The surface that this nanobody covers on its target, a DUF3906 family protein from Paenibacillaceae, consists of a helix, a strand and part of the loop between them. The helix mixes acidic and hydrophobic side chains, while the loop and strand offer nonpolar surface and backbone groups for hydrogen bonding. No experiment backs the structures or rankings that follow; all are predictions.

Target sequence: MFLYKIELQLPEGKQAHLIVLAATDEKAFSYVESHVQRHYLHMPELQSIAIVEKKRTDPGSGYLIEG

Starting nanobody: QVQLQESGGGLVQPGSSLRLSCAASGFNFDDHGMHWVRQAPGKGPEWVSIIFLGGLLKNYATSVKGRFSISRDNPSKTLYLQMNSLRPEDSAVYYCARGSGLIIPFYGNGGAFDYRGQGTQVTVSS

In silico complex, binder last:
């Protein structure tokens, strides 16, 4: 099980990050759309989506997000 | 072996609608973003649309926004393109294309895709 940080590029130069637990890269990507759908009133246009960090899940695992 | 088979093209009048289908096999369809690309005679390929793995995140070329709608049905391994308000400039061979890699869904001409089908002809003329 891994802790993923996924970077989303959105319209008008906006950027979002999704933190998700998943067993594989494939599964991590499969969770993106439900999180985006729940967060936004309307689905944004797809610009790009990339895994930017991945680590094993141990007690204390996490990501620092600046901003 | 990756196989993509397009269907649903035809000869139609301006203002008509067509629905294209792409049957996929030989790979895990659910794990790939999918594209539509078209090529008119004497022109280079033109990217049309992309859809992400679950079918919710999408984008379109500006020339087709508001007229075309991309969708997918993952259980049946089928990609669709609903084309409304067709114009003569939409005449082309339409290809479905598999996105390359799991981490980079892209758009634009010649984007990140690695396989395409044989295509289906769409002709819009009066």
């Amino acid at each position: 099980m891994f802790l993923y940080k996924i970077e989303l590029q959105l319209p008008e130069g906006k950027q979002a990050h999704l933190i998700v637990l998943a067993a594989t890269d494939e599964k991590a990507f499969s969770y993106v759309e439900s999180h985006v759908q729940r967060h936004y009133l309307h689905m944004p246009e797809l610009q790009s989506i990339a895994i930017v960090e991945k680590k094993r899940t141990d007690p204390g695992s996490g990501y620092l997000i600046e901003g | 072996q990756v196989q993509l088979q397009e269907s649903g093209g035809g000869l139609v009048q301006p203002g008509s609608s067509l629905r294209l289908s792409c049957a996929a096999s030989g790979f895990n369809f659910d794990d790939h973003g999918m594209h539509w690309v078209r090529q008119a005679p004497g022109k280079g390929p033109e990217w049309v649309s992309i859809i992400f793995l679950g079918g919710l995140l999408k984008n379109y070329a500006t020339s087709v926004k508001g007229r075309f709608s991309i969708s997918r049905d993952n259980p049946s391994k089928t990609l669709y393109l609903q084309m409304n308000s067709l114009r003569p400039e939409d005449s082309a061979v339409y290809y479905c294309a598999r996105g390359s890699g799991l981490i980079i869904p892209f758009y634009g001409n010649g984007g990140a895709f690695d396989y395409r089908g044989q295509g289906t002809q769409v002709t819009v003329s009066s």

Residues are numbered sequentially along each chain, not by an antibody scheme. At the start, the binder's CDR2 backbone from G54 to L57 hydrogen bonds to E33 on the target helix. Binder F52 lies against target E33 and I49, and binder L57 against target E33, M43 and L46. Binder K58 and N59 hydrogen bond to the backbone of target L46, and framework residue K65 forms a salt bridge with target E45. In CDR3, L102 and I103 rest on the target helix, P105 on the loop and Y107 on the strand.

Each variant is made from the best design so far, the incumbent, and is compared with it.

## Variant 1: F52V

The CDR2 change F52V ranks worse than the starting design. The phenylalanine spans target E33 and I49, linking helix and strand, whereas the valine variant cannot be placed reliably on the target. A short, branched side chain probably fails to reach across this gap.

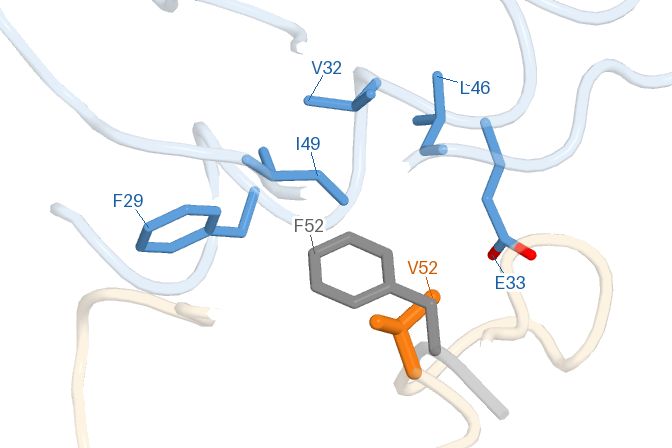
F52V, with the old side chain in gray, the new one in orange, and target F29, V32, E33, L46 and I49 in blue. Only one of the repeated predictions is pictured each time, with dashes for its possible hydrogen bonds; the discussion ignores those that don't recur across predictions.

## Variant 2: G54W, Y107G, N109S

Combining G54W in CDR2 with Y107G and N109S in CDR3 gives a large predicted gain. W54 keeps the backbone hydrogen bond to target E33 and adds packing against it. G107 gives up most of the tyrosine's contact with target Q47, and position 109 has no lasting contact before or after.

Elsewhere, binder L53 gains packing against target S30 and a backbone hydrogen bond to target E33. Binder L102 and I103 leave target E26 and F29 respectively, and L102 forms a backbone hydrogen bond with target I51. CDR3 thus appears to shift toward the strand, although no single change can be credited. All three are carried forward in the new incumbent.

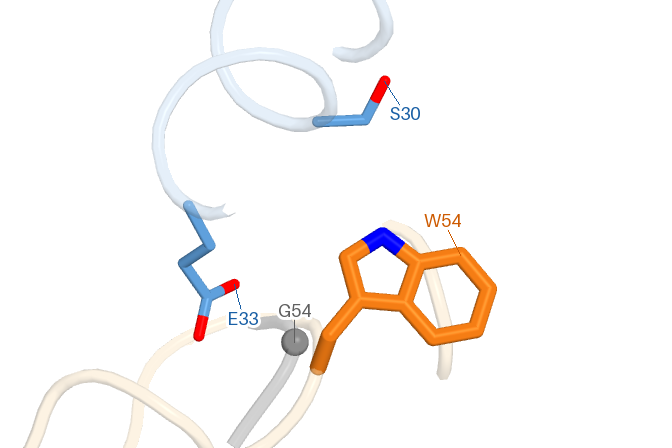
G54W beside target S30 and E33.

## Variant 3: W54G

The reversion W54G scores below the incumbent. Glycine still bonds to target E33 through its backbone, but the packing is gone. So are the hydrogen bond from binder L53 to target E33 and the contacts of binder L56 and F106 with target Q37 and L46. In this sequence, the tryptophan may help to settle the surrounding interface.

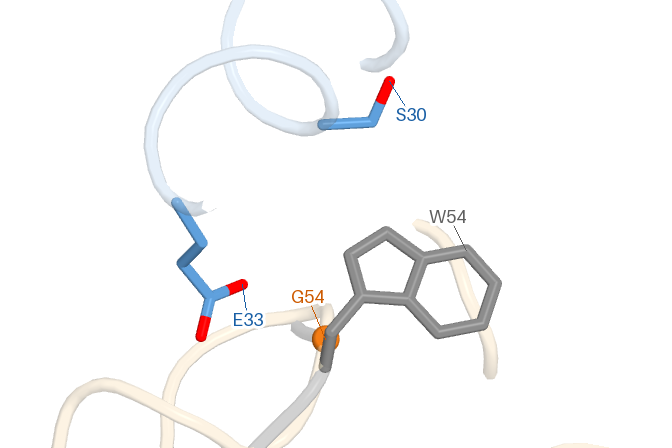
W54G with target S30 and E33.

## Variant 4: F52G, W54E, I103T

Together, F52G, W54E and I103T rank far worse, and no dependable complex is predicted. In the incumbent, F52 contacts target F29, V32, E33 and I49, W54 covers target E33, and I103 meets target A50. The changes strip away hydrophobic surface and put a negative charge near the target's glutamate. Either effect could contribute.

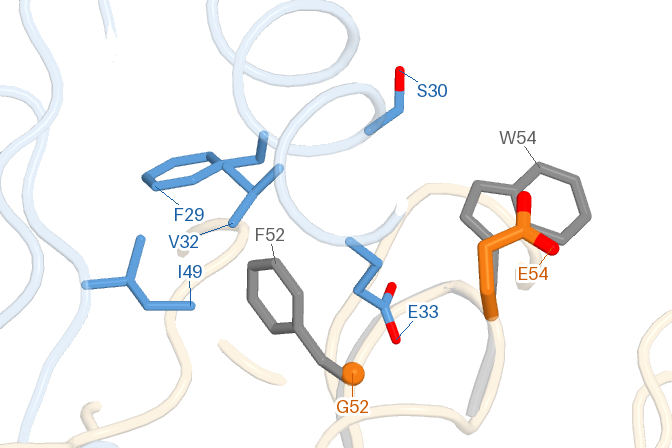
W54E and F52G, with the variant laid onto the earlier design's pose, near target F29, S30, V32, E33 and I49.

## Variant 5: L102F, F106V, G107Y

The CDR3 changes L102F, F106V and G107Y bring a predicted loss. Position 102 trades its packing and backbone bond with target I51 for contact with target D25 and F29. V106 still touches target L46 and Q47, but loses target S48 and I49 and the backbone bond to Q47. Y107 packs against target Q47 again, and binder I104 leaves target F29.

Binder K58 and N59 recover their starting bonds to target L46. The pattern suggests that these do not make up for poorer pairing between CDR3 and the strand.

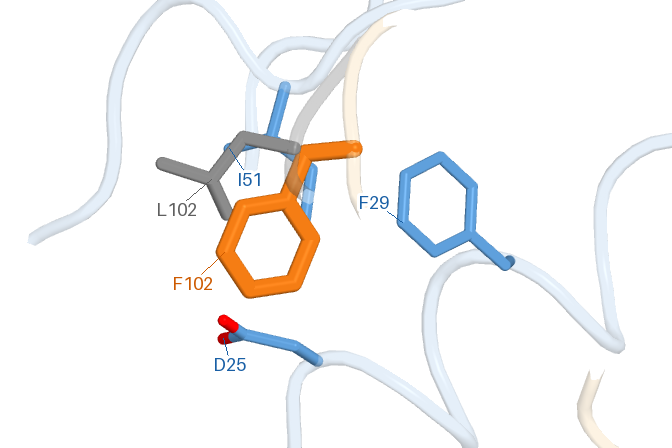
L102F among target D25, F29 and I51.

## Variant 6: L102V

On its own, L102V scores far below the incumbent. Leucine both packs against target I51 and pairs with its backbone; with valine, the binder's placement becomes uncertain. Valine is also hydrophobic, so its shorter reach or its branch next to the backbone is the likelier difficulty.

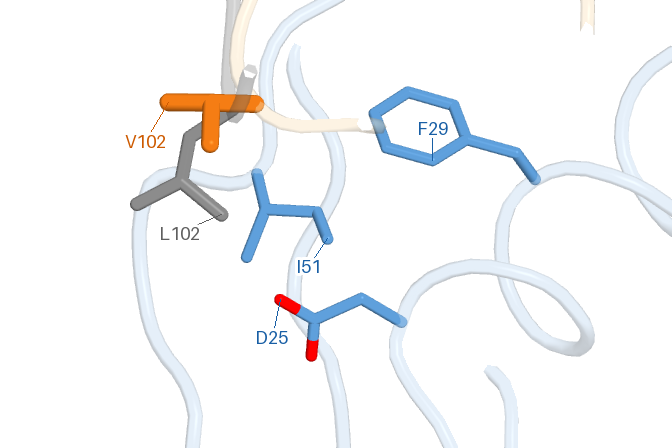
L102V with target D25, F29 and I51.

## Variant 7: F52L

F52L produces a large predicted loss. The ring's contacts with target F29, V32, E33 and I49 give way to a model too uncertain to interpret. Taken with the valine result, this suggests that the site needs the size and flat face of phenylalanine.

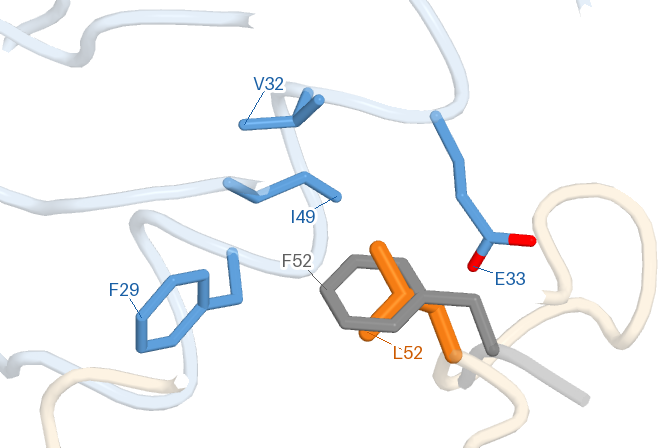
F52L amid target F29, V32, E33 and I49.

## Variant 8: L56N, I103Y, I104K

The variant carrying L56N, I103Y and I104K ranks far worse and has no well-defined placement. Beforehand, L56 lies against target E33 and Q37, I103 against target A50, and I104 against target F29 while pairing with the backbone of target I49. Polarity at 56, bulk at 103 or charge at 104 might each disturb this packing, but their effects cannot be separated.

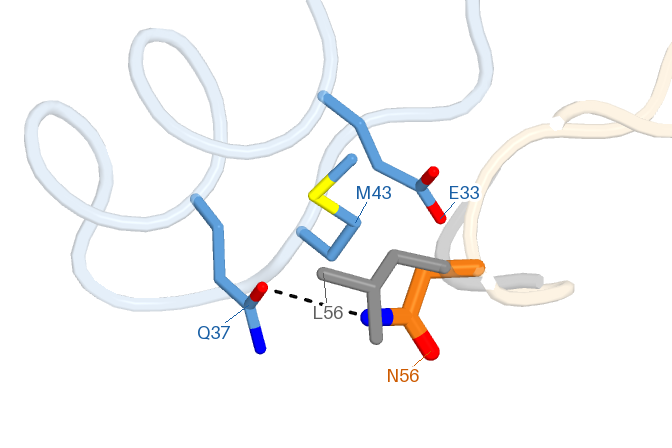
L56N near target E33, Q37 and M43.

## Variant 9: F52L, N59P, P105Q

Joining F52L to N59P and P105Q results in a large predicted loss, again without a trustworthy complex. In the incumbent, N59 only grazes target E45 and L46, as P105 does target Q47 and S48. Removing the well-packed ring through F52L is already very costly alone, so little can be learned about the other two changes.

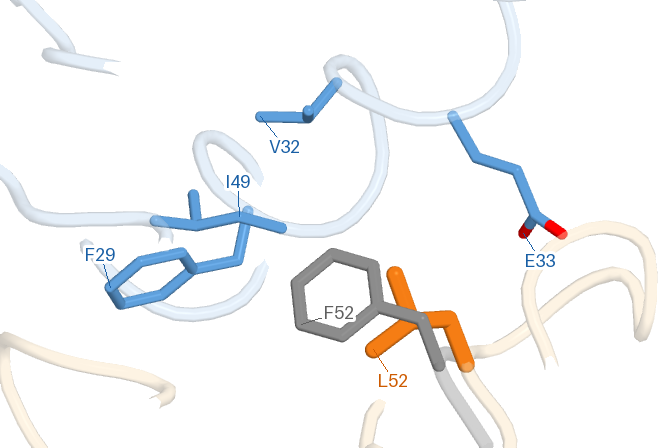
F52L in this variant, with target F29, V32, E33 and I49.

## Variant 10: L57T

With L57T in CDR2, the design falls far below the incumbent. Leucine bonds through its backbone to target E33 and extends to target M43 and L46, but the threonine variant finds no convincing position. A shorter, more polar side chain is probably a poor partner for those hydrophobic loop residues.

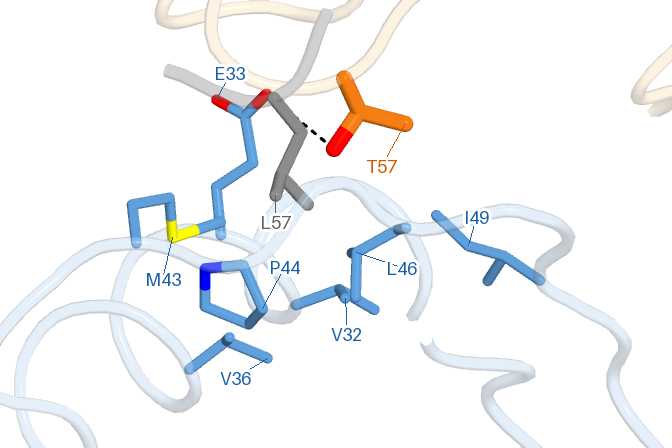
L57T surrounded by target V32, E33, V36, M43, P44, L46 and I49.

## Variant 11: F106L

F106L ranks worse. Leucine preserves the backbone hydrogen bond with target Q47 and the contact with target L46, but lacks the ring's packing along target Q47, S48 and I49. Since the backbone bond survives, the loss most plausibly reflects reduced side-chain coverage of the strand.

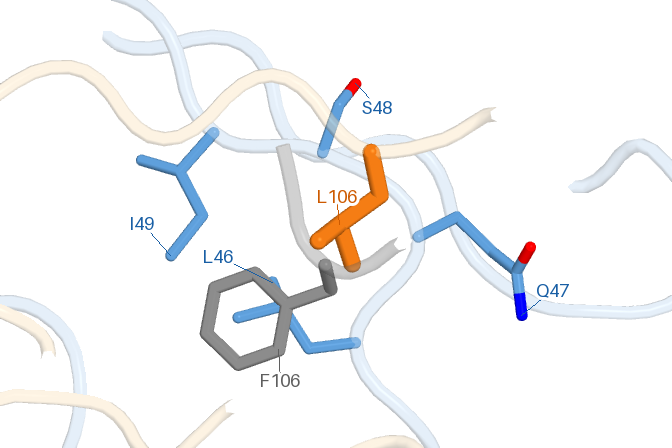
F106L alongside target L46, Q47, S48 and I49.

## Variant 12: G101I

Adding a CDR3 side chain through G101I leads to a predicted loss. Glycine hardly meets target F29, whereas isoleucine packs against target E26. Meanwhile binder L102 loses both its backbone bond and its packing with target I51, and binder I104 leaves target F29. The bonds from binder K58 and N59 to target L46 return, as in variant 5. The added contact seems to come at the price of displacing its neighbors.

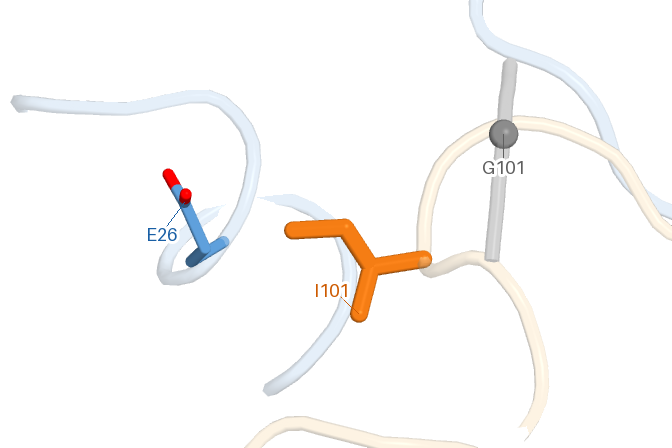
G101I near target E26, with the old binder laid onto the new pose.

## Variant 13: L56Y

L56Y scores far below the incumbent. Leucine packs against target E33 and Q37 and contributes a backbone hydrogen bond to E33. Tyrosine may be too bulky for this part of CDR2, although the variant yields no reliable structure in which to check.

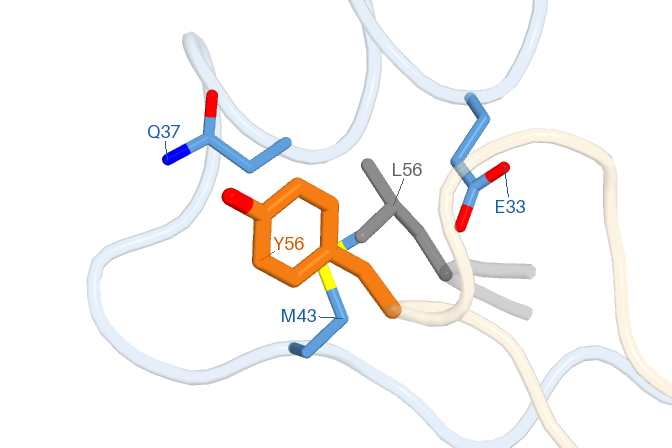
L56Y beside target E33, Q37 and M43.

## Variant 14: D31G

The CDR1 change D31G ranks better and becomes the incumbent. The aspartate lies against target E26, bringing two negative charges close together. Glycine makes only a glancing contact there, and binder N28 gains a hydrogen bond to target E26. Relief of repulsion and room for a more suitable partner are both plausible reasons.

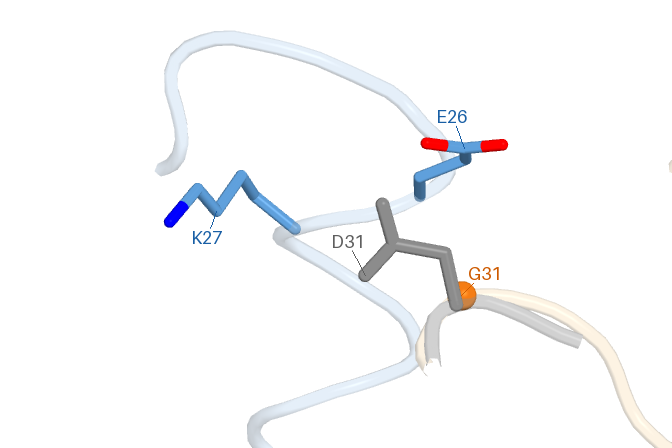
D31G next to target E26 and K27.

## Variant 15: W54G

Repeated with G31 in place, W54G scores about level with the incumbent. Position 54 keeps its backbone bond to target E33, but loses packing against target E33 and S34 and a hydrogen bond to the backbone of target S30. Binder L53 also loses its bond to target E33. The contacts do not explain why this matters less than in variant 3. The incumbent keeps W54, whose value appears to depend on context.

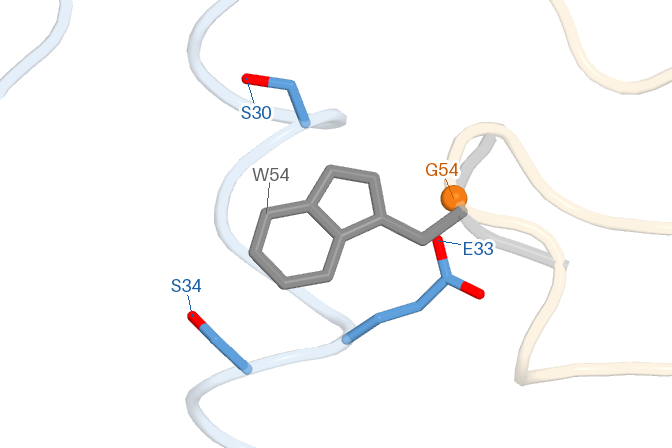
W54G with target S30, E33 and S34.

## Variant 16: L102I

L102I, an exchange of isomers, causes a large predicted loss. Isoleucine touches target F29 and A50 as well as I51, but lacks leucine's backbone bond to I51. Binder I104 leaves target F29, binder F106 leaves target I49, and binder K58 and N59 again bond to target L46. Like valine, isoleucine branches next to the backbone, which may prevent the local fit that leucine allows.

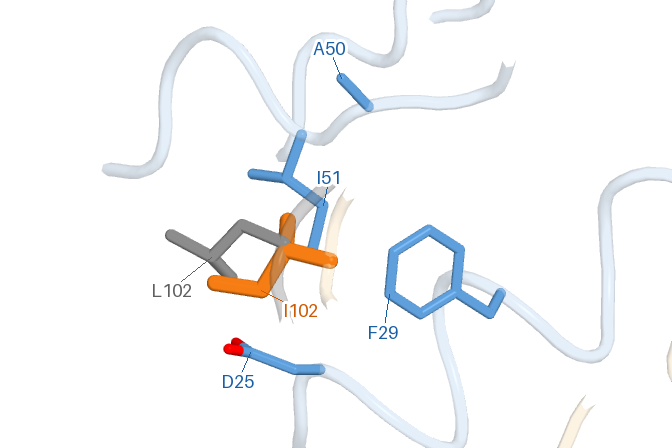
L102I among target D25, F29, A50 and I51.

## Variant 17: L57A

The truncation L57A ranks far worse. Alanine retains the backbone bond and packing with target E33 but no longer reaches target M43 or L46. Binder L56 picks up contact with target M43, while binder F52 loses target V32. Alongside the threonine result, this points to leucine's hydrophobic reach as the important feature.

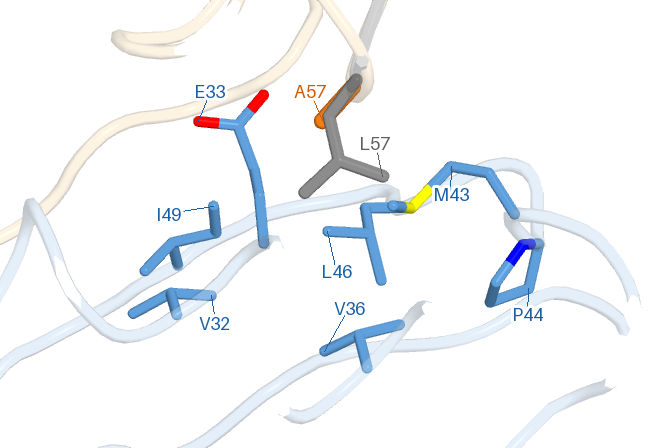
L57A with target V32, E33, V36, M43, P44, L46 and I49.

## Variant 18: G107N

G107N yields a predicted gain and is carried forward. Glycine and asparagine both merely brush target Q47, so the contacts do not account for the improvement. An effect on the conformation of CDR3 is one possibility.

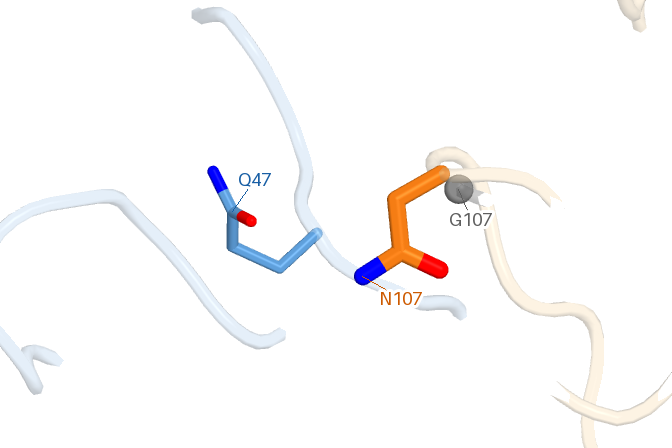
G107N beside target Q47.

## The resulting design and what the target favors

Variant 18 is the best design overall. It differs from the start by D31G, G54W, Y107N and N109S, ranks far better than the start, and has a confidently predicted interface.

Final sequence: QVQLQESGGGLVQPGSSLRLSCAASGFNFDGHGMHWVRQAPGKGPEWVSIIFLWGLLKNYATSVKGRFSISRDNPSKTLYLQMNSLRPEDSAVYYCARGSGLIIPFNGSGGAFDYRGQGTQVTVSS

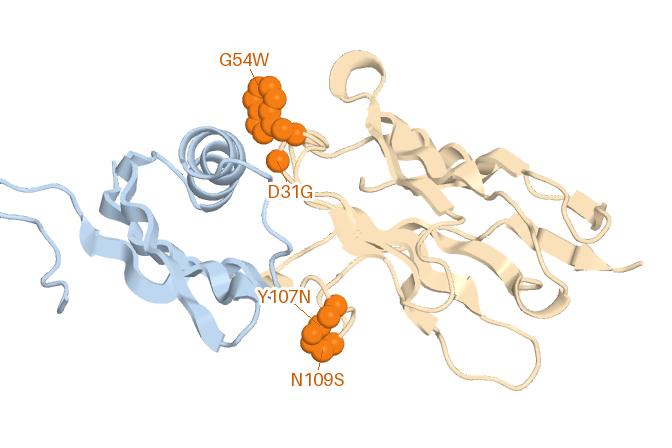
The whole final complex, with the target in pale blue, the binder in pale orange, and side chains that differ from the start as orange spheres.

On the helix and adjoining loop, the predictions favor a CDR2 whose backbone, from 53 to 57, surrounds target E33 with hydrogen bonds. They prefer phenylalanine at binder position 52 to bridge helix and strand, leucine at 56 against the helix, and leucine at 57 to reach target M43 and L46. Tryptophan at 54 helps in one background and is dispensable in another. Near target E26, glycine is preferred to aspartate at binder position 31, with binder N28 and H32 supplying hydrogen bonds.

Along the strand, they favor backbone pairing of binder L102, I104 and F106 with target I51, I49 and Q47 respectively. Leucine is the best of the residues tried at binder position 102, phenylalanine at 106 and, for unclear reasons, asparagine at 107.

The changes predicted to be worth avoiding in the binder are smaller side chains at 52, 57 or 106, tyrosine at 56, isoleucine in place of G101, and valine or isoleucine at 102. In these models, hydrophobic character alone is not enough: a side chain also needs the shape that fills its site while letting the backbone pair with the target.